# Fitting a minibinder to an MmcQ/YjbR family protein

The binder covers a patch of strands and adjoining loops on an MmcQ/YjbR family DNA-binding protein from Bacteroidota. This surface mixes aromatic side chains with acidic and basic ones, and the 79-residue minibinder lays two helices against it.

Target: MDVFYSPYLNFLRQTVEHLPAVTEKLCFETPAFYVNDKLFARIREDGETLVINTEERDKWIEEDPDTFYITDHYLKSKYMLISLSSVKQVTLKELLTRAWKNRAPKKLLKLFEENNE

Starting design: MTRKERTLLALKAERIDLFDAFTAVFISLQNTLSALEASTDGGERRRLQAEKTTLLGQLAEAHRALAAVINAIKAVRAQ

Here is the predicted structure of the unmutated complex.
């Protein structure tokens, strides 16, 4: 029986570890990351592509369209796709932190920003 | 490539597409629920409740379609 596998999963878990109130749940046997039950990132079934919340989709796609892209499903939402094999780890950490901030409730975000300034 | 391999390749591509479709509906529902929490206008709330009802139906349909393709993959692998 095939089980979901991604060589990037441990890095993703470590990257979000410092973010408060993150829960990881299996959604149809693939990992998804939530804050306050709001999705901010999930791994596609190929184990190689991340679907992630972003406010800056057009900027990222213009800078590196081999790494950052979109499918028609997400045109009306603030999400994009990332090729995990080609994204820099520093950039991925920044994007995950921003995605968490975009979905976090205001009270939690305020506490996070106060503790990190 | 064998017929079984071609069938699995097509089903796996369909699974990815259907899961993206499910994800997009789920995101829309989250946005509608957030808008309802912020809304105080009765007309706007009625429109948002109708949208929520529509999205819940779409989510159930996307869930069923995705579950069906997952089961189809398992059946082909068992052949």
């Amino acid at each position: 029986m095939d089980v979901f596998y991604s060589p990037y999963l441990n890095f993703l878990r470590q990257t979000v570890e410092h973010l408060p109130a993150v829960t990881e749940k299996l959604c149809f046997e693939t990992p998804a990351f939530y804050v306050n039950d709001k999705l901010f990132a999930r791994i596609r079934e190929d184990g190689e592509t991340l679907v992630i919340n972003t406010e800056e989709r057009d900027k990222w796609i213009e800078e590196d369209p081999d790494t950052f892209y979109i499918t028609d499903h997400y045109l009306k939402s603030k999400y994009m796709l990332i090729s995990l094999s080609s994204v820099k780890q520093v950039t991925l950490k920044e994007l995950l932190t921003r995605a968490w901030k975009n979905r976090a409730p205001k009270k939690l975000l305020k506490l996070f920003e106060e503790n990190n300034e | 490539m064998t017929r079984k391999e071609r069938t699995l390749l097509a089903l796996k591509a369909e699974r990815i597409d259907l899961f993206d479709a499910f994800t997009a509906v789920f995101i829309s529902l989250q946005n509608t629920l957030s808008a309802l929490e912020a809304s105080t206008d009765g007309g706007e709330r009625r429109r948002l409740q109708a949208e929520k009802t529509t999205l819940l139906g779409q989510l159930a349909e996307a869930h069923r379609a995705l579950a069906a393709v997952i089961n189809a993959i398992k059946a082909v692998r068992a052949q």

All structures and binding outcomes here are computed, with nothing measured in an experiment. Each trial mutates the working design, meaning the best binder so far, and is compared with it.

## Trial 1: T to W at position 23

Binder T23, in the first helix, hydrogen-bonds to target R42 and rests against target Y74. Does tryptophan here make a better, worse or equivalent binder?

A far worse one is predicted, so T23 stays. The variant cannot be placed reliably on the target, but the large ring probably overfills the site.

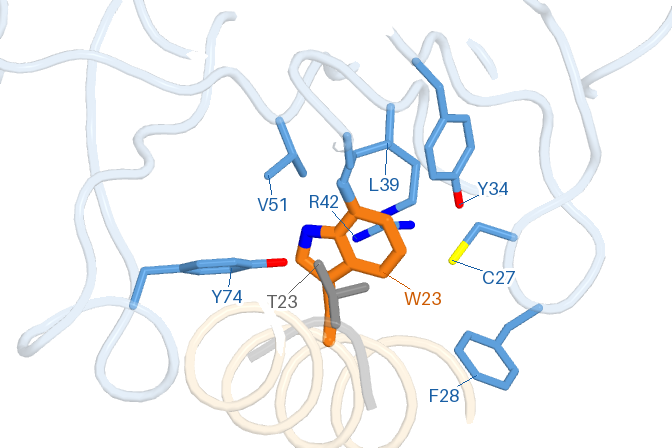
T to W at position 23, with the old side chain gray, the new one orange and target residues, including R42 and Y74, blue. Dashes in these pictures mark polar contacts in a single prediction; the description keeps to bonds found in a majority of the models.

## Trial 2: F to D at position 19

Binder F19, in the first helix, lies against target C27, F28, R42 and E45. How is binding affected by aspartate?

Negatively, in the prediction, and the mutation is dropped. The new contacts are uncertain, though an acid may be unwelcome beside target E45.

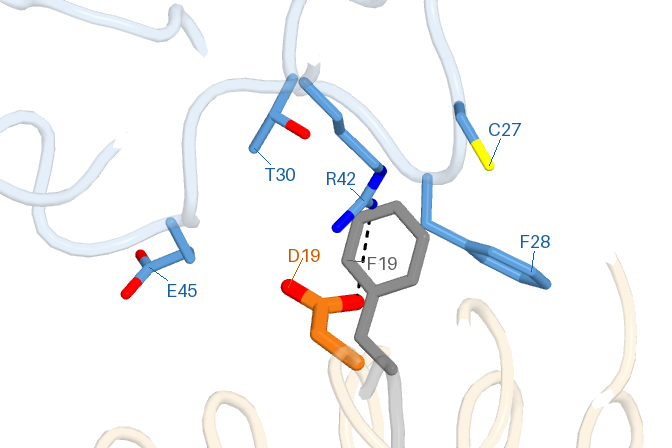
F to D at position 19, with target C27, F28, R42 and E45.

## Trial 3: I to Y at position 27

Binder I27, in the first helix, nestles against target L39, Y74 and Y79. Is tyrosine better, worse or the same for binding?

It is predicted to be worse, so I27 stays. No dependable binding arrangement emerges; tyrosine may be too long for this hydrophobic cluster.

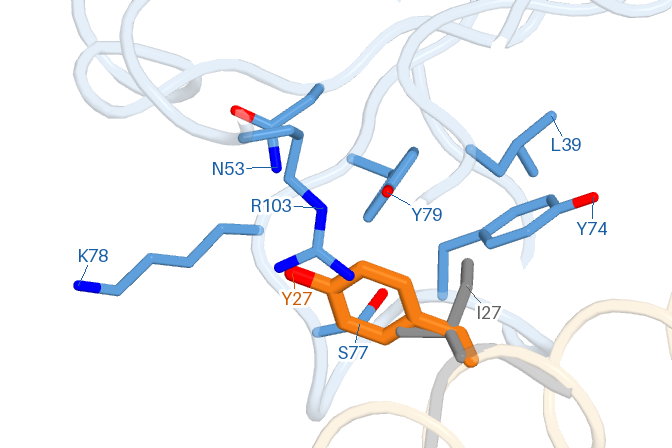
I to Y at position 27, overlaid on the earlier design's pose, with target L39, Y74 and Y79.

## Trial 4: L to T at position 66

Binder L66, in the second helix, touches F28 on a target loop. What is the net effect of threonine?

A net loss in predicted binding, so the mutation is set aside. Its contacts are unresolved, but a polar hydroxyl is probably a poor partner for that nonpolar ring.

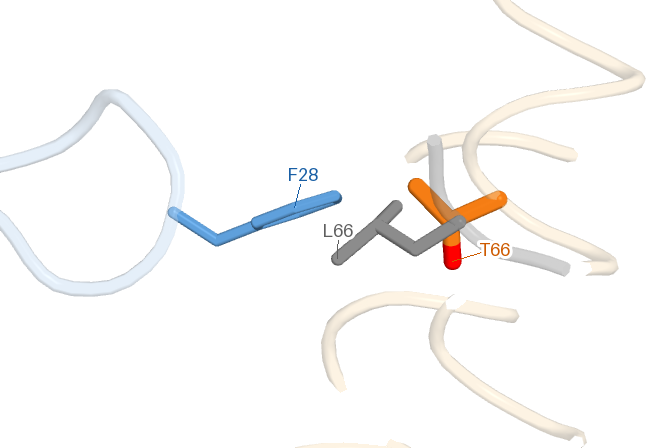
L to T at position 66, with target F28.

## Trial 5: D to Y at position 20 and A to Y at position 24

In the first helix, binder D20 forms salt bridges with target R42 and R44 and a hydrogen bond with target Y74. Both it and binder A24 touch target H73. Do two tyrosines cost any binding?

Yes, the predicted loss is large, and neither is kept. The variant has no reliable placement. Lost charge pairing and added bulk are plausible causes, but the mutations cannot be judged separately.

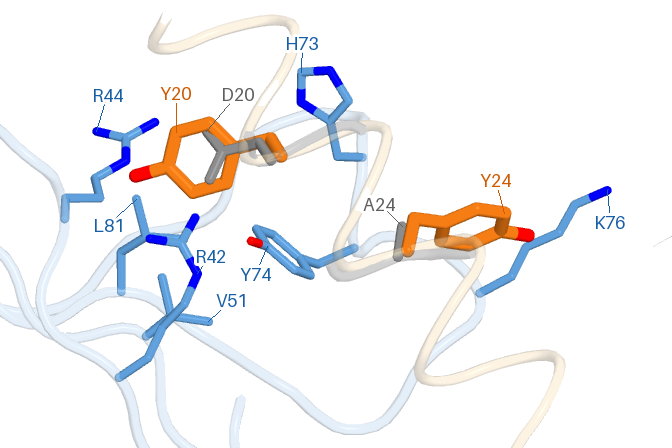
D to Y at position 20 and A to Y at position 24, overlaid on the earlier design's pose, with target R42, R44, H73 and Y74.

## Trial 6: F to G at positions 19 and 22

Binder F19 and F22 both lean on target F28, with F19 also reaching target C27, R42 and E45. Would two glycines make the design bind any differently?

Yes, it is predicted to bind far more strongly, and it becomes the working design. The glycines only graze the target, but binder L59 and A62 now reach target F28, and binder F26 meets target L39. Some contacts go, including the salt bridge from binder D20 to target R42. Removing the rings may let the helices settle closer, though neither mutation can take the credit alone.

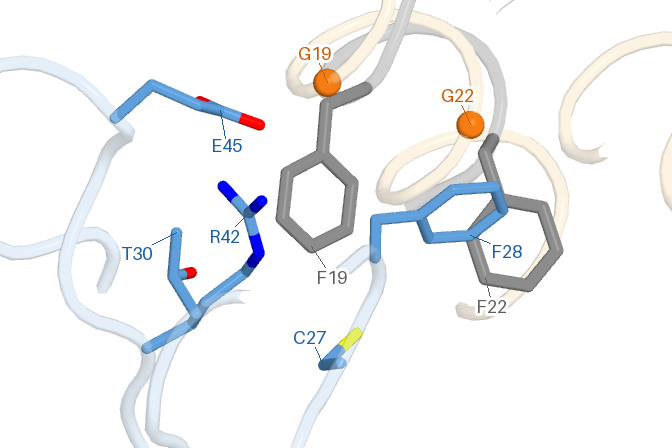
F to G at positions 19 and 22, with target C27, F28, R42 and E45.

## Trial 7: G to V at position 19 and I to V at position 27

Binder G19 brushes target R42 and E45, while binder I27 sits against target L39, Y74 and Y79. With valine at both, is the binder better, worse or equivalent?

Worse, by the prediction, so both are dropped. Binder V19 contacts target F28 and E45, binder V27 loses target Y74, and binder T23 loses its hydrogen bond to target R42. Added bulk at 19, thinner packing at 27, or both may be responsible.

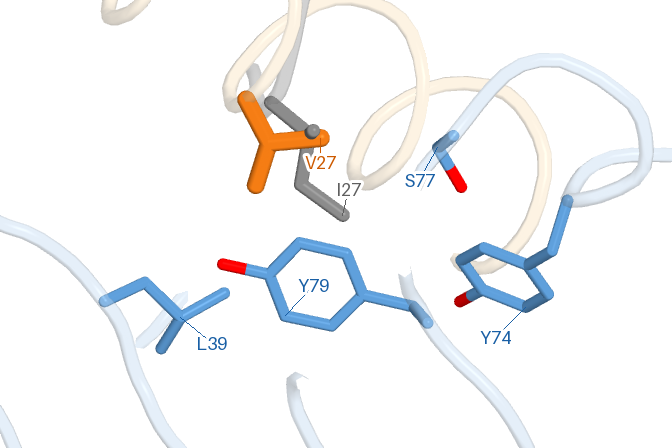
I to V at position 27, with target L39, Y74 and Y79.

## Trial 8: R to E at position 77

Binder R77, near the end of the second helix, now makes only glancing contact with target D2. How does reversing its charge affect binding?

Positively, as computed, and E77 joins the working design. It has no consistent target partner, so contacts do not explain the gain.

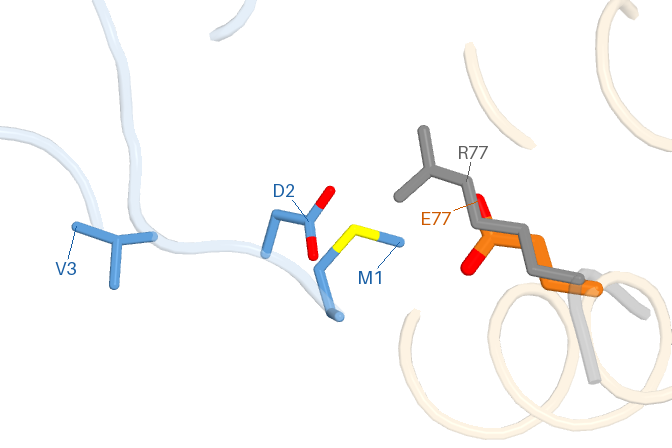
R to E at position 77, with target M1, D2 and V3.

## Trial 9: I to H at position 16 and T to E at position 23

Binder I16, in the first helix, lies along target R44, E45 and D46, and binder T23 hydrogen-bonds to target R42. Is this variant better than the working design, worse or the same?

Predicted binding is far worse, and neither mutation is kept. The new contacts cannot be trusted. Glutamate may be too large for threonine's place, but histidine could also contribute.

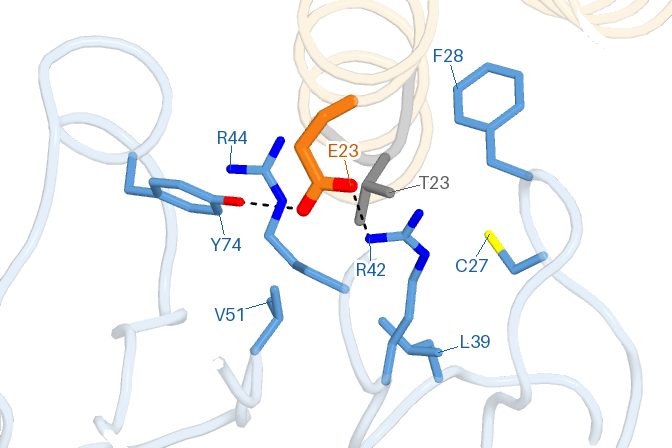
T to E at position 23, with target L39, R42, V51 and Y74.

## Trial 10: G to Y at position 19 and D to Y at position 20

Binder G19 skims target F28, R42 and E45, while binder D20 pairs with target R44 and hydrogen-bonds to target Y74. What is the net effect of tyrosine at both?

A large predicted loss, leaving the working design unchanged. No convincing bound arrangement appears. The rings probably crowd the interface, and neither can replace the salt bridge.

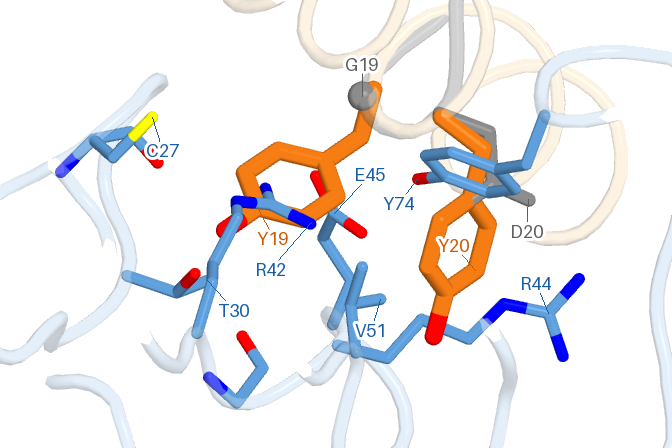
G to Y at position 19 and D to Y at position 20, overlaid on the earlier design's pose, with target R42, R44, E45 and Y74.

## Trial 11: L to V at position 66

Binder L66 now rests on target F28 and E29. Does valine cost any binding?

No, it gains predicted binding and is carried forward. Binder V66 keeps only target F28, so the gain is not explained by added contacts. Valine resembles threonine in shape, and their opposite outcomes suggest a preference for a compact nonpolar group, although they are tested in different working designs.

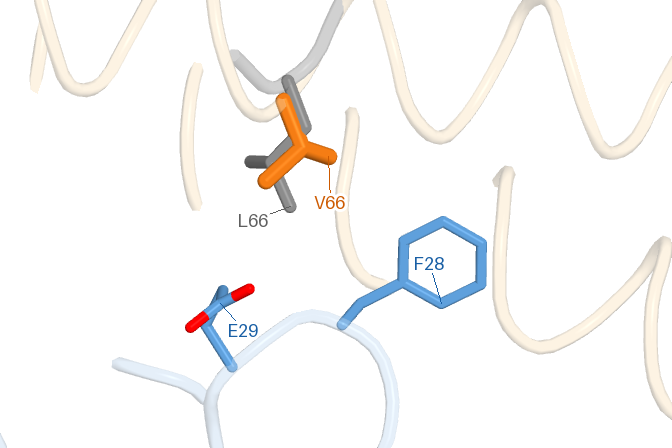
L to V at position 66, with target F28 and E29.

## Trial 12: L to F at position 59

Binder L59, in the second helix, also touches target F28. Would phenylalanine bind any differently?

No, predicted binding is essentially unchanged, and L59 stays. Binder F59 meets the same ring, suggesting that either hydrophobic side chain serves.

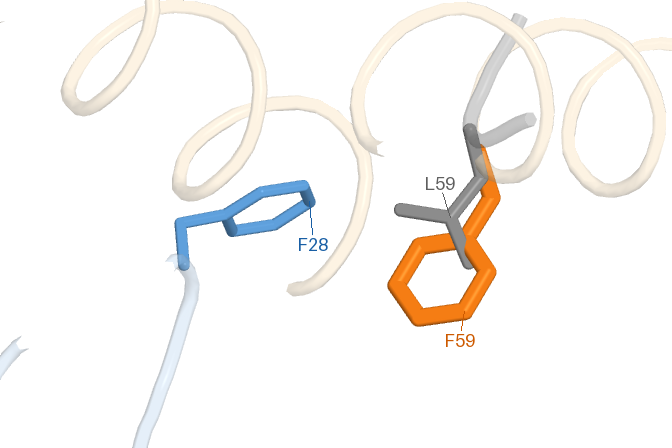
L to F at position 59, with target F28.

## Trial 13: G to E at position 19

Binder G19 scarcely reaches target F28, R42 and E45. Does glutamate give a better, worse or equivalent binder?

A worse one is predicted, so G19 stays. Binder E19 contacts target F28 and E29 and forms a salt bridge with target R42, but also sits close to target E45. Repulsion between the acids, or the added bulk, may outweigh the new contacts.

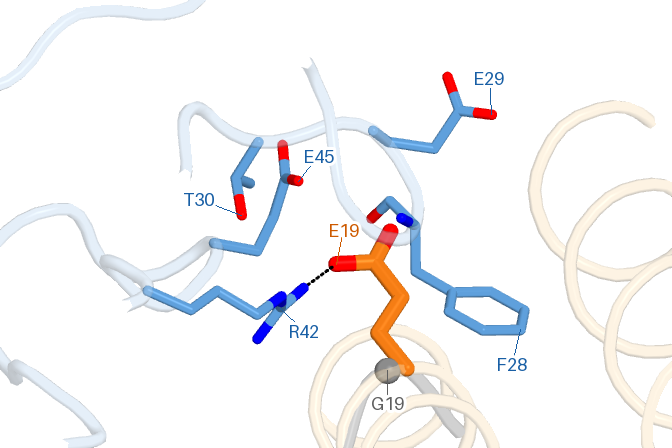
G to E at position 19, with target F28, E29, R42 and E45.

## Trial 14: D to S at position 17 and Q to L at position 30

In the first helix, binder D17 hydrogen-bonds to target H73. Binder Q30 touches target K38 and hydrogen-bonds to target R103 and the backbone of target D37 and L39. How do serine and leucine affect binding?

Predicted binding falls, and both are dropped. The new side chains make only faint contact, and the lost hydrogen bonds are the likely cause, although each position's share is unknown.

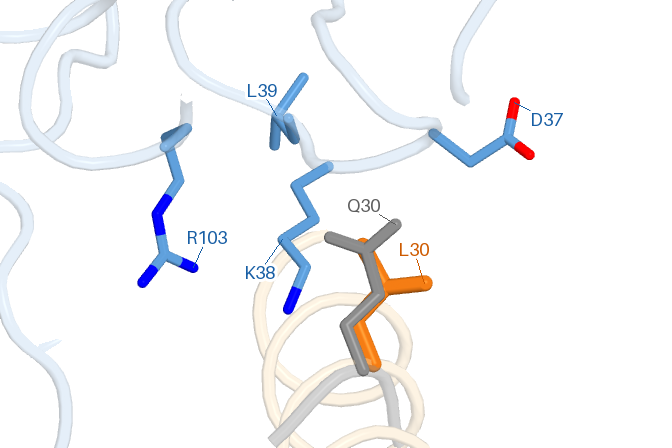
Q to L at position 30, with target D37, K38, L39 and R103.

## Trial 15: T to E at position 23

Binder T23 sits against target R42 and Y74, hydrogen-bonding to the arginine. Is glutamate on its own better, worse or the same?

Far worse in predicted binding, so T23 stays. Binder E23 makes a salt bridge with target R42 and a hydrogen bond with target Y74, yet also presses against target C27, L39 and V51. Burying a larger, charged group among those nonpolar residues probably costs more than the bonds repay.

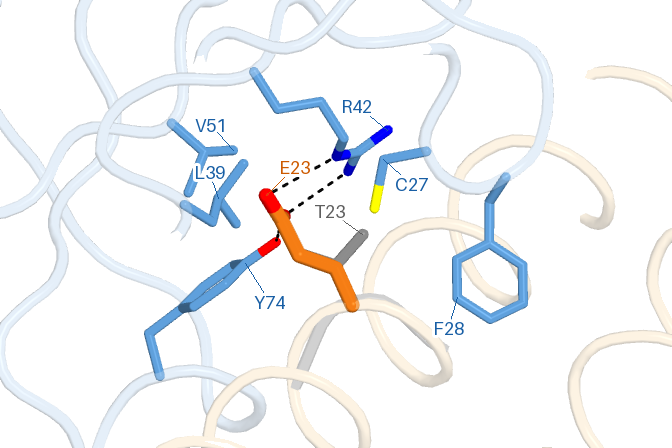
T to E at position 23, with target C27, L39, R42, V51 and Y74.

## Trial 16: S to E at position 34 and I to K at position 70

Binder S34, in the first helix, hydrogen-bonds to target K38, and binder I70, in the second, touches target E29. What is the net effect of these two charged replacements?

Essentially none is predicted, and neither is kept. Salt bridges form from binder E34 to target K38 and R103, and from binder K70 to target E29. Competition from water may cancel their benefit, or the mutations may offset each other.

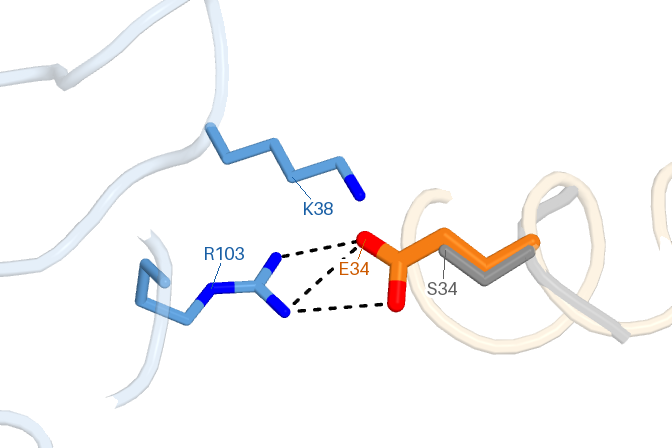
S to E at position 34, with target K38 and R103.

## The final design

The best design overall carries F to G at positions 19 and 22, L to V at position 66 and R to E at position 77. It is predicted to bind far better than the starting design, with a confidently modelled interface.

Final design: MTRKERTLLALKAERIDLGDAGTAVFISLQNTLSALEASTDGGERRRLQAEKTTLLGQLAEAHRAVAAVINAIKAVEAQ

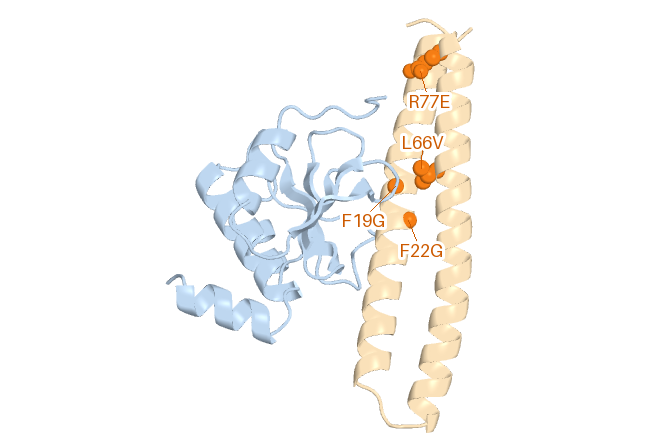
The whole final complex, with the target pale blue, the binder pale orange and the side chains that differ from the start as orange spheres.

## What this target wants from a binder

Along the binder's first helix, the predictions favor an acidic D20 facing target R44 and Y74, a small polar T23 beside target R42, and an aliphatic I27 against target L39, Y74 and Y79. Binder D17 and Q30 add hydrogen bonds at either end, though they and D20 are tested only in paired mutations.

Around target F28, the predictions favor glycines together at binder positions 19 and 22, with nonpolar packing from the second helix: valine at 66 and leucine or phenylalanine at 59. Glutamate is preferred to arginine at binder position 77, for no evident structural reason.

The changes to avoid in the binder are large rings at 23 or 27, acids at 19 or 23, threonine at 66, and probably added bulk at 19 or 20. Extra salt bridges alone do not ensure stronger predicted binding.